Interviewer: The starting design is an 80-residue minibinder against a DUF192 domain-containing protein from Hyphomicrobiales.

Target: MAVFLLIAINTGFAQTSAMRLPVDPDPLVVLTSAGEVAFNIEIADEPAERQRGLMFRQSMPVDRGMLFIFPAESRQGFWMQNTPLALDLLFVSADGEVRAIAAGTPFSTASISPNVESQFVLELLAGTAQKMGIEVGDRLRHPRIEAAGAQ

Starting binder: MYIYTWDKEHEEANKLLEKALAKMEIYRKSGSSDKEAAKEIKRLFEQALEAYEKVGDPERYEMIKEHIEWALVELEELSQ

Folding the sequences together gives this model.
Amino acid sequence: MAVFLLIAINTGFAQTSAMRLPVDPDPLVVLTSAGEVAFNIEIADEPAERQRGLMFRQSMPVDRGMLFIFPAESRQGFWMQNTPLALDLLFVSADGEVRAIAAGTPFSTASISPNVESQFVLELLAGTAQKMGIEVGDRLRHPRIEAAGAQ
Amino acid sequence: MYIYTWDKEHEEANKLLEKALAKMEIYRKSGSSDKEAAKEIKRLFEQALEAYEKVGDPERYEMIKEHIEWALVELEELSQ
Repeated sequence: MAVFLLIAINTGFAQTSAMRLPVDPDPLVVLTSAGEVAFNIEIADEPAERQRGLMFRQSMPVDRGMLFIFPAESRQGFWMQNTPLALDLLFVSADGEVRAIAAGTPFSTASISPNVESQFVLELLAGTAQKMGIEVGDRLRHPRIEAAGAQ
Repeated sequence: MYIYTWDKEHEEANKLLEKALAKMEIYRKSGSSDKEAAKEIKRLFEQALEAYEKVGDPERYEMIKEHIEWALVELEELSQ
């Protein structure tokens, strides 16, 4: 907490507070072998939003996530800099398939870049994937994912 | 949060950044007492930033520069 003011000279003071994006009116549904699991999502689909993500976010409802949308399917690198929440990161193909699930440790600077190509990344609170039975190979359903797959 | 995408033009810059981030993580977990490790991590971040600048993608460079500056502030705080 005390460090926020020390970086203001190089990064701009407004960037030290959590970003709040609208909760999308459509839930994101994960199709698991045991049934459907729904999440309410915030969508990060602009460069500045993807860069900020869940930084500085202190809490999030257990059924909330952030869906990162990239302009093309590629290998993406993520980190947990300035991120106090422990997270699950689901790396998702252009057609909505979960290709990798990684853990995000609070404040870690280690790169999270599984050797898969993805057009979406879904961030959930840590442990959610295991609790809900979400696995690699499961499919996500959401209008934004369906639109990308139709290309 | 997003850091980078792997593409041909940024492959070498991404590798340097990834190395710096990995060493910083080890430093944090080790109790942040090895002053020579801190100097090396700083050098690696500076090398990574130079590599991004040489690619010639100003928007990516400015984004990565901001990330590196935050990391360097944290490195300094861990080292006090």

How does it sit?

Designer: Every structure and outcome here is computed, so treat each as a plausible estimate that no experiment has checked. The binder's first strand pairs with the target's strand around G77 and W79 through backbone hydrogen bonds. On binder helix 1, L21 rests against target W79 and T109, and E25 meets the target's S108 to A110 loop. On helix 3, binder M63, E66 and H67 gather around target Q51, while W70 lies against target M55. The best design so far serves as the template for each variant.

Interviewer: What happens with E18->L/H67->F?

Designer: Binder E18 grazes target S111, and H67 leans on target Q51 and W79. The pair is predicted to weaken binding. L18 stays peripheral, while F67 keeps W79 but loses Q51, perhaps because a wholly nonpolar ring is a poor partner for an amide.

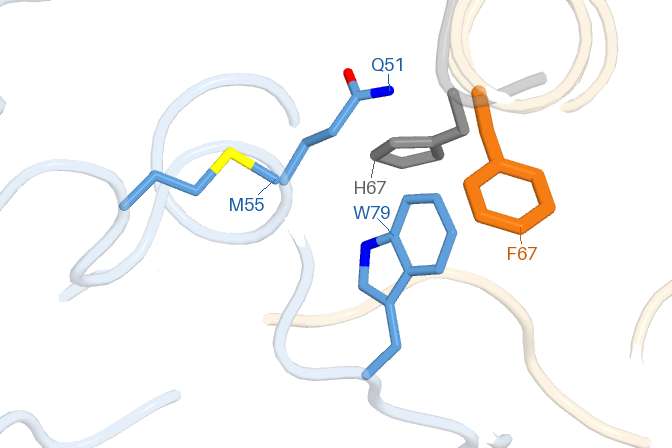
Binder edit H67->F beside target Q51, M55 and W79, with the old side chain gray, the new one orange and target residues blue. The close-ups each come from a single predicted structure, whose polar contacts are dashed; the text goes by what most predictions agree on, which may be fewer bonds.

Interviewer: And E18->D/L21->V, where binder E18 skims target S111 and L21 meets target W79 and T109?

Designer: The modelled interface deteriorates sharply, and the binder has no reliable placement. Valine may be too short to reach W79, though both replacements also favor helices less than the originals do.

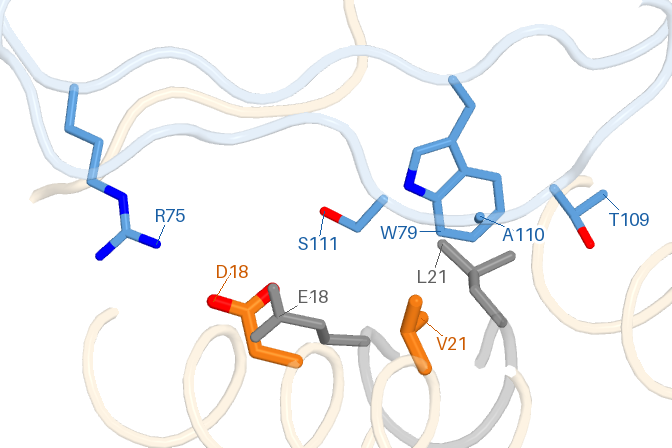
Binder edits L21->V/E18->D with target R75, W79, T109, A110 and S111.

Interviewer: What about L21->Y/E77->V?

Designer: This replaces the same leucine along with binder E77, which has no lasting target contact. It is predicted to destabilize the complex greatly. No dependable pose emerges, so I can only suggest that tyrosine is too bulky for the space beside target W79.

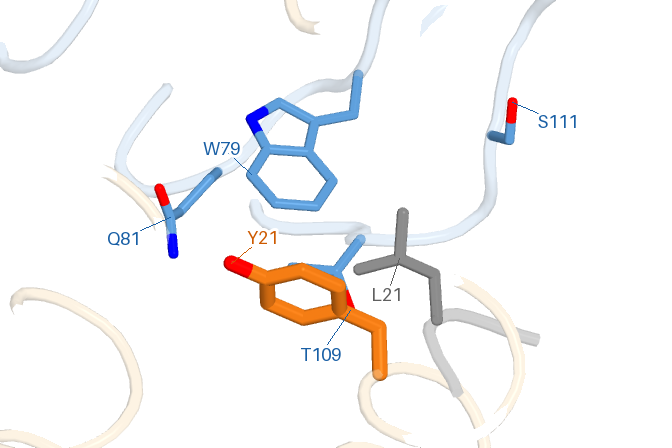
Binder edit L21->Y near target W79, Q81, T109 and S111.

Interviewer: How does L21->K/A71->E fare?

Designer: Alongside that leucine, it changes binder A71, which just brushes target Q81. Predicted binding is far weaker, with no settled pose. Either edit could put a charge where it is costly to shed water, near the ring of target W79.

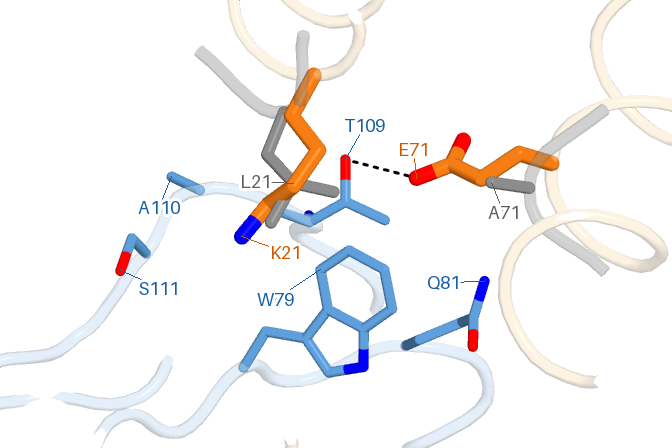
Binder edits L21->K/A71->E with target W79, Q81, T109, A110 and S111.

Interviewer: What does E66->R do alone?

Designer: Binder E66 hydrogen-bonds to target Q15 and Q51. Reversing its charge is predicted to weaken binding severely. Arginine keeps only the Q51 bond, and across the interface binder E25 loses part of its hold on target S108 and T109. A long, positive side chain may shift how the binder sits.

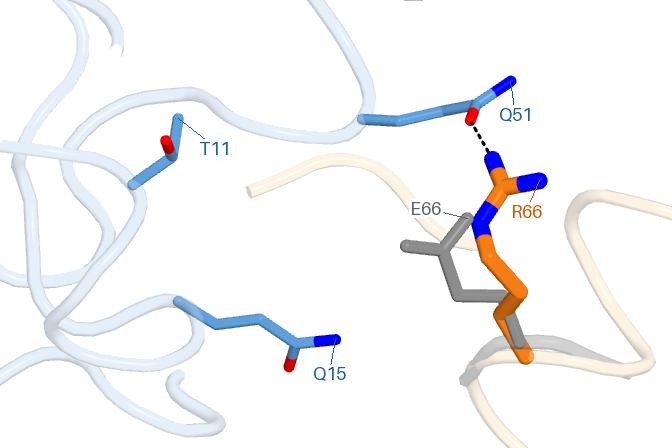
Binder edit E66->R beside target T11, Q15 and Q51.

Interviewer: And E66->H/W70->Y, changing that glutamate and the binder tryptophan lying on target M55?

Designer: The modelled interface deteriorates. Y70 keeps M55 and adds target Q81 and N82, but H66 makes no consistent contact, and binder L21 slips off target T109. Those losses may outweigh what tyrosine adds.

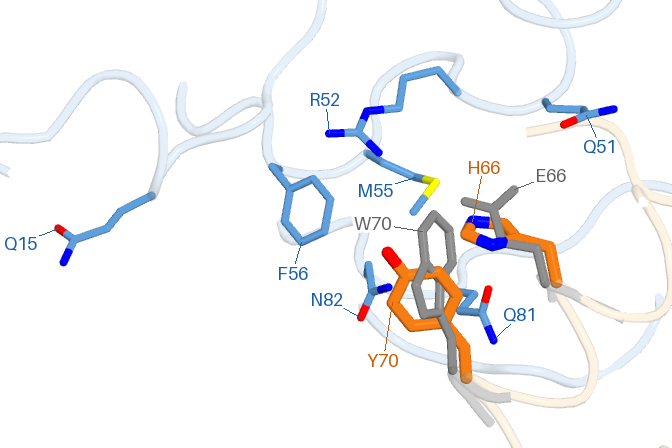
Binder edits W70->Y/E66->H with target Q15, Q51, M55, Q81 and N82.

Interviewer: What about E25->Y?

Designer: Binder E25 nestles against target S108 and A110, hydrogen-bonding to S108 and the backbone of T109. This edit is predicted to destabilize the complex greatly, leaving the pose unresolved. A carboxylate can accept several hydrogen bonds from a loop, in an arrangement that tyrosine probably cannot copy.

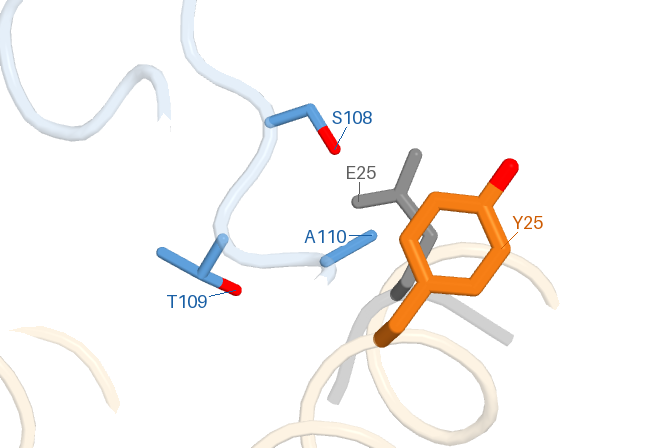
Binder edit E25->Y beside target S108, T109 and A110.

Interviewer: How about M24->L/H67->Q?

Designer: Binder M24 only just reaches target T109, and H67 sits against target Q51 and W79. Together the edits are predicted to strengthen binding, and this variant becomes the template. L24 now rests on T109, binder E25 adds a backbone hydrogen bond to it, and Q67 keeps both of histidine's partners. A snugger fit at the loop is a plausible reason, but the credit cannot be divided.

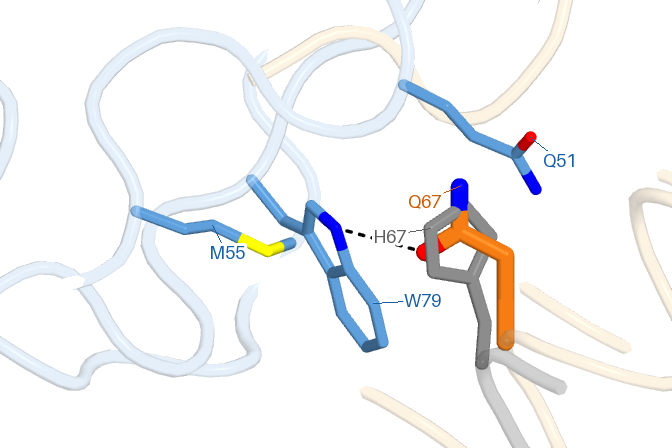
Binder edit H67->Q with target Q51, M55 and W79.

Interviewer: From there, what does Q67->Y/E74->H do?

Designer: In this template, binder Q67 touches target Q51 and W79, and E74 hydrogen-bonds to target Q81. The complex is predicted to be less stable. Y67 keeps both neighbors, but H74 merely skims target Q81 and T109, and binder M63 loses its backbone bond to Q51. The missing hydrogen bonds may be responsible.

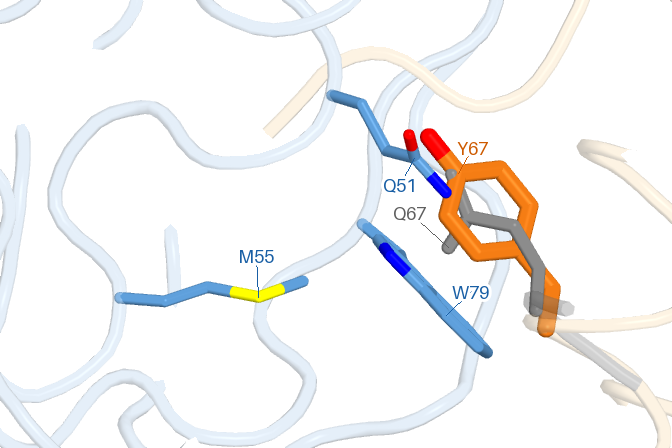
Binder edit Q67->Y with target Q51, M55 and W79.

Interviewer: What of T5->D/W6->Y, at the end of the binder's strand?

Designer: T5 hydrogen-bonds to target Q76, while W6 lies along target R75 and bonds to S113. The modelled interface deteriorates badly. Y6 retains tryptophan's contacts and adds some, while D5 trades Q76 for target S74. Aspartate's poor fit to strands may matter, but the contacts hardly explain so large a drop.

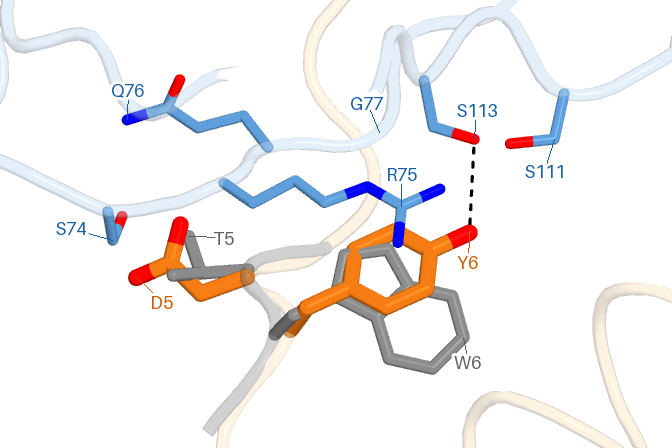
Binder edits W6->Y/T5->D with target S74, R75, Q76 and S113.

Interviewer: And E66->T?

Designer: In the current template, binder E66 only grazes target Q51. Threonine is predicted to stabilize the complex, so it is carried forward. It touches Q51 just as lightly, and no new contact accounts for the gain. Possibly a small, neutral side chain is easier to accommodate at this edge.

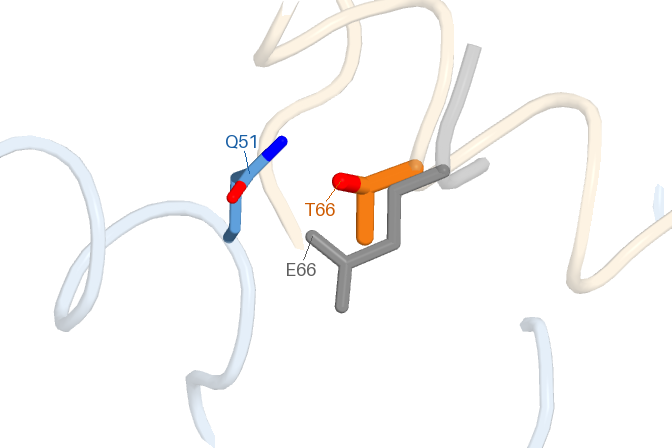
Binder edit E66->T beside target Q51.

Interviewer: What happens with T5->W/Q67->W?

Designer: Binder T5 bonds to target Q76, and Q67 fits against target Q51 and W79. Expected binding falls steeply, and the binder cannot be placed with confidence. Either tryptophan might crowd a site that holds a smaller polar residue.

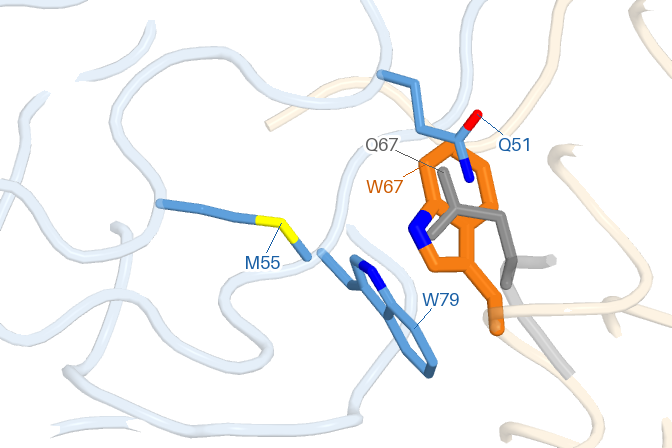
Binder edit Q67->W with target Q51, M55 and W79.

Interviewer: And W70->L/V73->L?

Designer: Binder W70 now lies against target Q15, F56 and N82, while V73 has no regular partner. This variant is predicted to weaken binding. L70 reaches target M55 and makes a backbone bond to Q81, and L73 remains unengaged. Leucine probably covers less of this surface than the broad tryptophan ring.

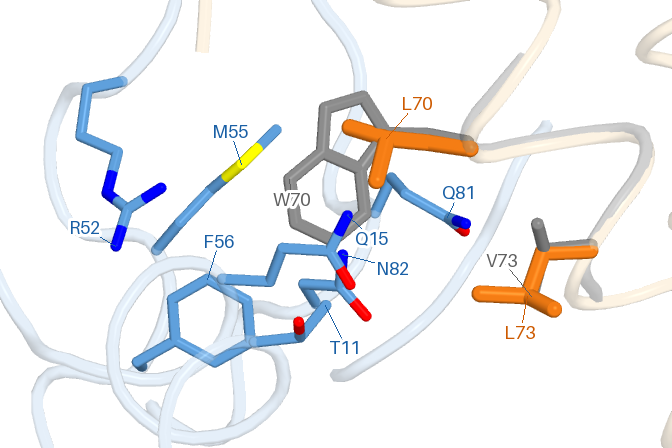
Binder edits W70->L/V73->L with target Q15, M55, F56, Q81 and N82.

Interviewer: How does E18->Q/A71->E turn out?

Designer: Binder E18 brushes target S111, and in this template A71 sits against target W79. The pair is predicted to destabilize the complex severely, with no trustworthy pose. Both variants carrying E71 end this way, which suggests too little room for a charged side chain, though neither isolates it.

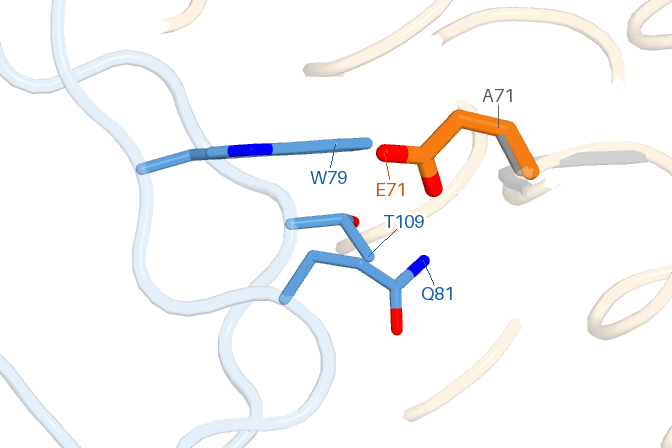
Binder edit A71->E, laid onto the template's pose, with target W79, Q81 and T109.

Interviewer: What about I3->L/M63->F?

Designer: Binder I3 pairs its backbone with target G77 and contacts G77, F78 and W79; M63 touches target Q51. The modelled interface improves, making this the template. L3 keeps the pairing and lies against target F78, W79 and S111. F63 adds target P47, and binder T66 and Q67 engage Q51 more closely. Aromatic rings often stack well on proline, which may help, though either edit could drive the gain.

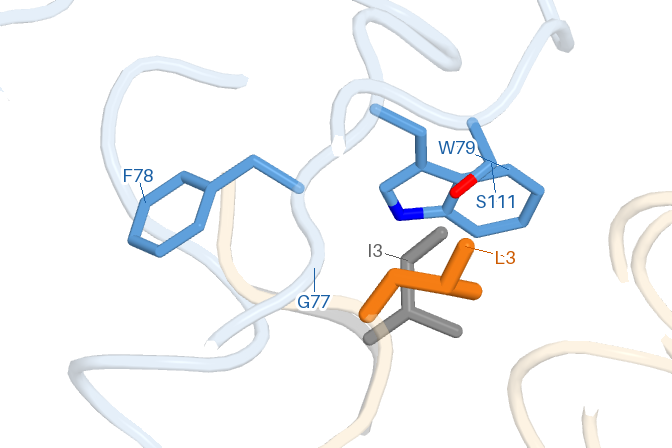
Binder edit I3->L with target G77, F78, W79 and S111.

Interviewer: And L3->F, at that binder leucine against target F78, W79 and S111?

Designer: It is predicted to weaken binding greatly. The backbone bond to target G77 survives, but the side chain meets only W79. The rigid ring seems unable to settle where leucine or isoleucine fits.

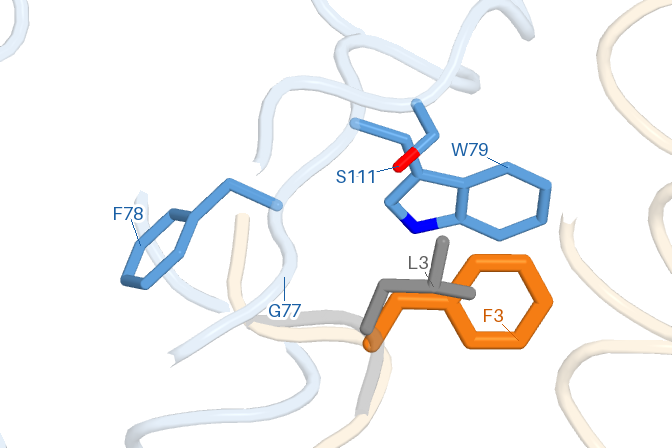
Binder edit L3->F with target G77, F78, W79 and S111.

Interviewer: What does F63->R do?

Designer: Binder F63 covers target P47 and Q51, with a backbone bond to the latter. With arginine, the modelled interface deteriorates. R63 still touches Q51 but gives up P47 and that bond, and binder T66 and Q67 loosen their hold on Q51. This supports the idea that the proline suits a nonpolar partner.

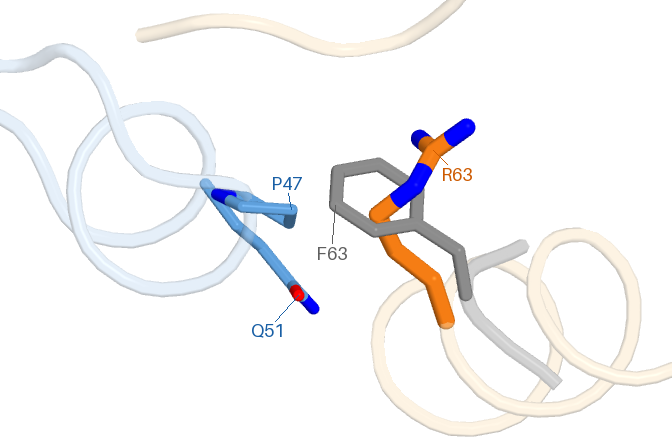
Binder edit F63->R beside target P47 and Q51.

Interviewer: And Y2->M/T66->V?

Designer: Binder Y2 tucks against target R50, F70 and F78, and T66 against target Q51. The predicted complex is much less stable. Both replacements keep those partners, so the contacts leave this unexplained. Methionine may fill the site less well than a ring, or the loss of threonine's hydroxyl may matter.

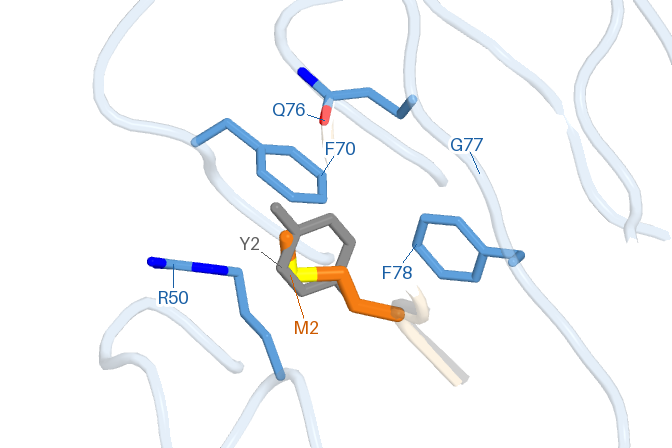
Binder edit Y2->M with target R50, F70, Q76, G77 and F78.

Interviewer: How about L3->S/T66->S?

Designer: Binder L3 rests on target F78, W79 and S111, and T66 on target Q51. The serines are predicted to weaken binding drastically, and no clear pose remains. Removing the nonpolar bulk beside those aromatic residues is the likeliest cause, although S66 may contribute.

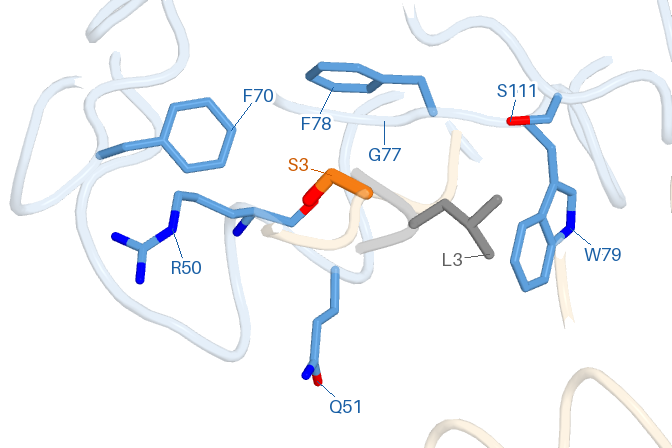
Binder edit L3->S with target G77, F78, W79 and S111.

Interviewer: Which design comes out best overall?

Designer: The one carrying I3->L/M24->L/M63->F/E66->T/H67->Q. It is predicted to bind far more strongly than the start, with a confidently modelled interface.

Final binder: MYLYTWDKEHEEANKLLEKALAKLEIYRKSGSSDKEAAKEIKRLFEQALEAYEKVGDPERYEFIKTQIEWALVELEELSQ

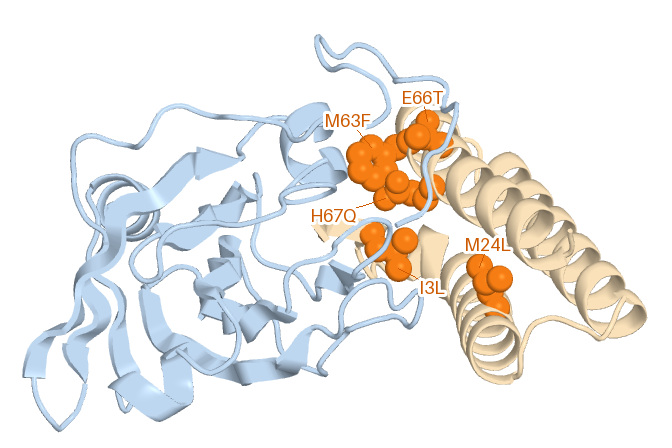
The whole final complex, with the target pale blue, the binder pale orange and side chains that differ from the start as orange spheres.

Interviewer: So what does this target want from a binder?

Designer: The predictions favor a strand paired with the target backbone from R75 to W79, flanked by helices. Along that strand, the favored binder has M1 against target M55, aromatic Y2 beside target F70 and F78, and a medium aliphatic residue, leucine, at position 3. Binder T5 and W6 supply hydrogen bonds to target Q76 and S113.

On helix 1, they favor leucines at 21 and 24 against target T109, and glutamate at 25 to bond with that loop. On helix 3, they favor phenylalanine at 63 over target P47, neutral polar T66 and Q67 around target Q51, a broad W70, a small A71, and E74 bonded to target Q81.

The clearest things to avoid, each seen as a lone edit, are phenylalanine at binder position 3, tyrosine at 25, and arginine at 63 or 66. Paired edits also caution, less certainly, against replacing Y2, T5 or L21, shrinking position 3 to serine, putting large aromatic rings at 67, or placing glutamate at 71.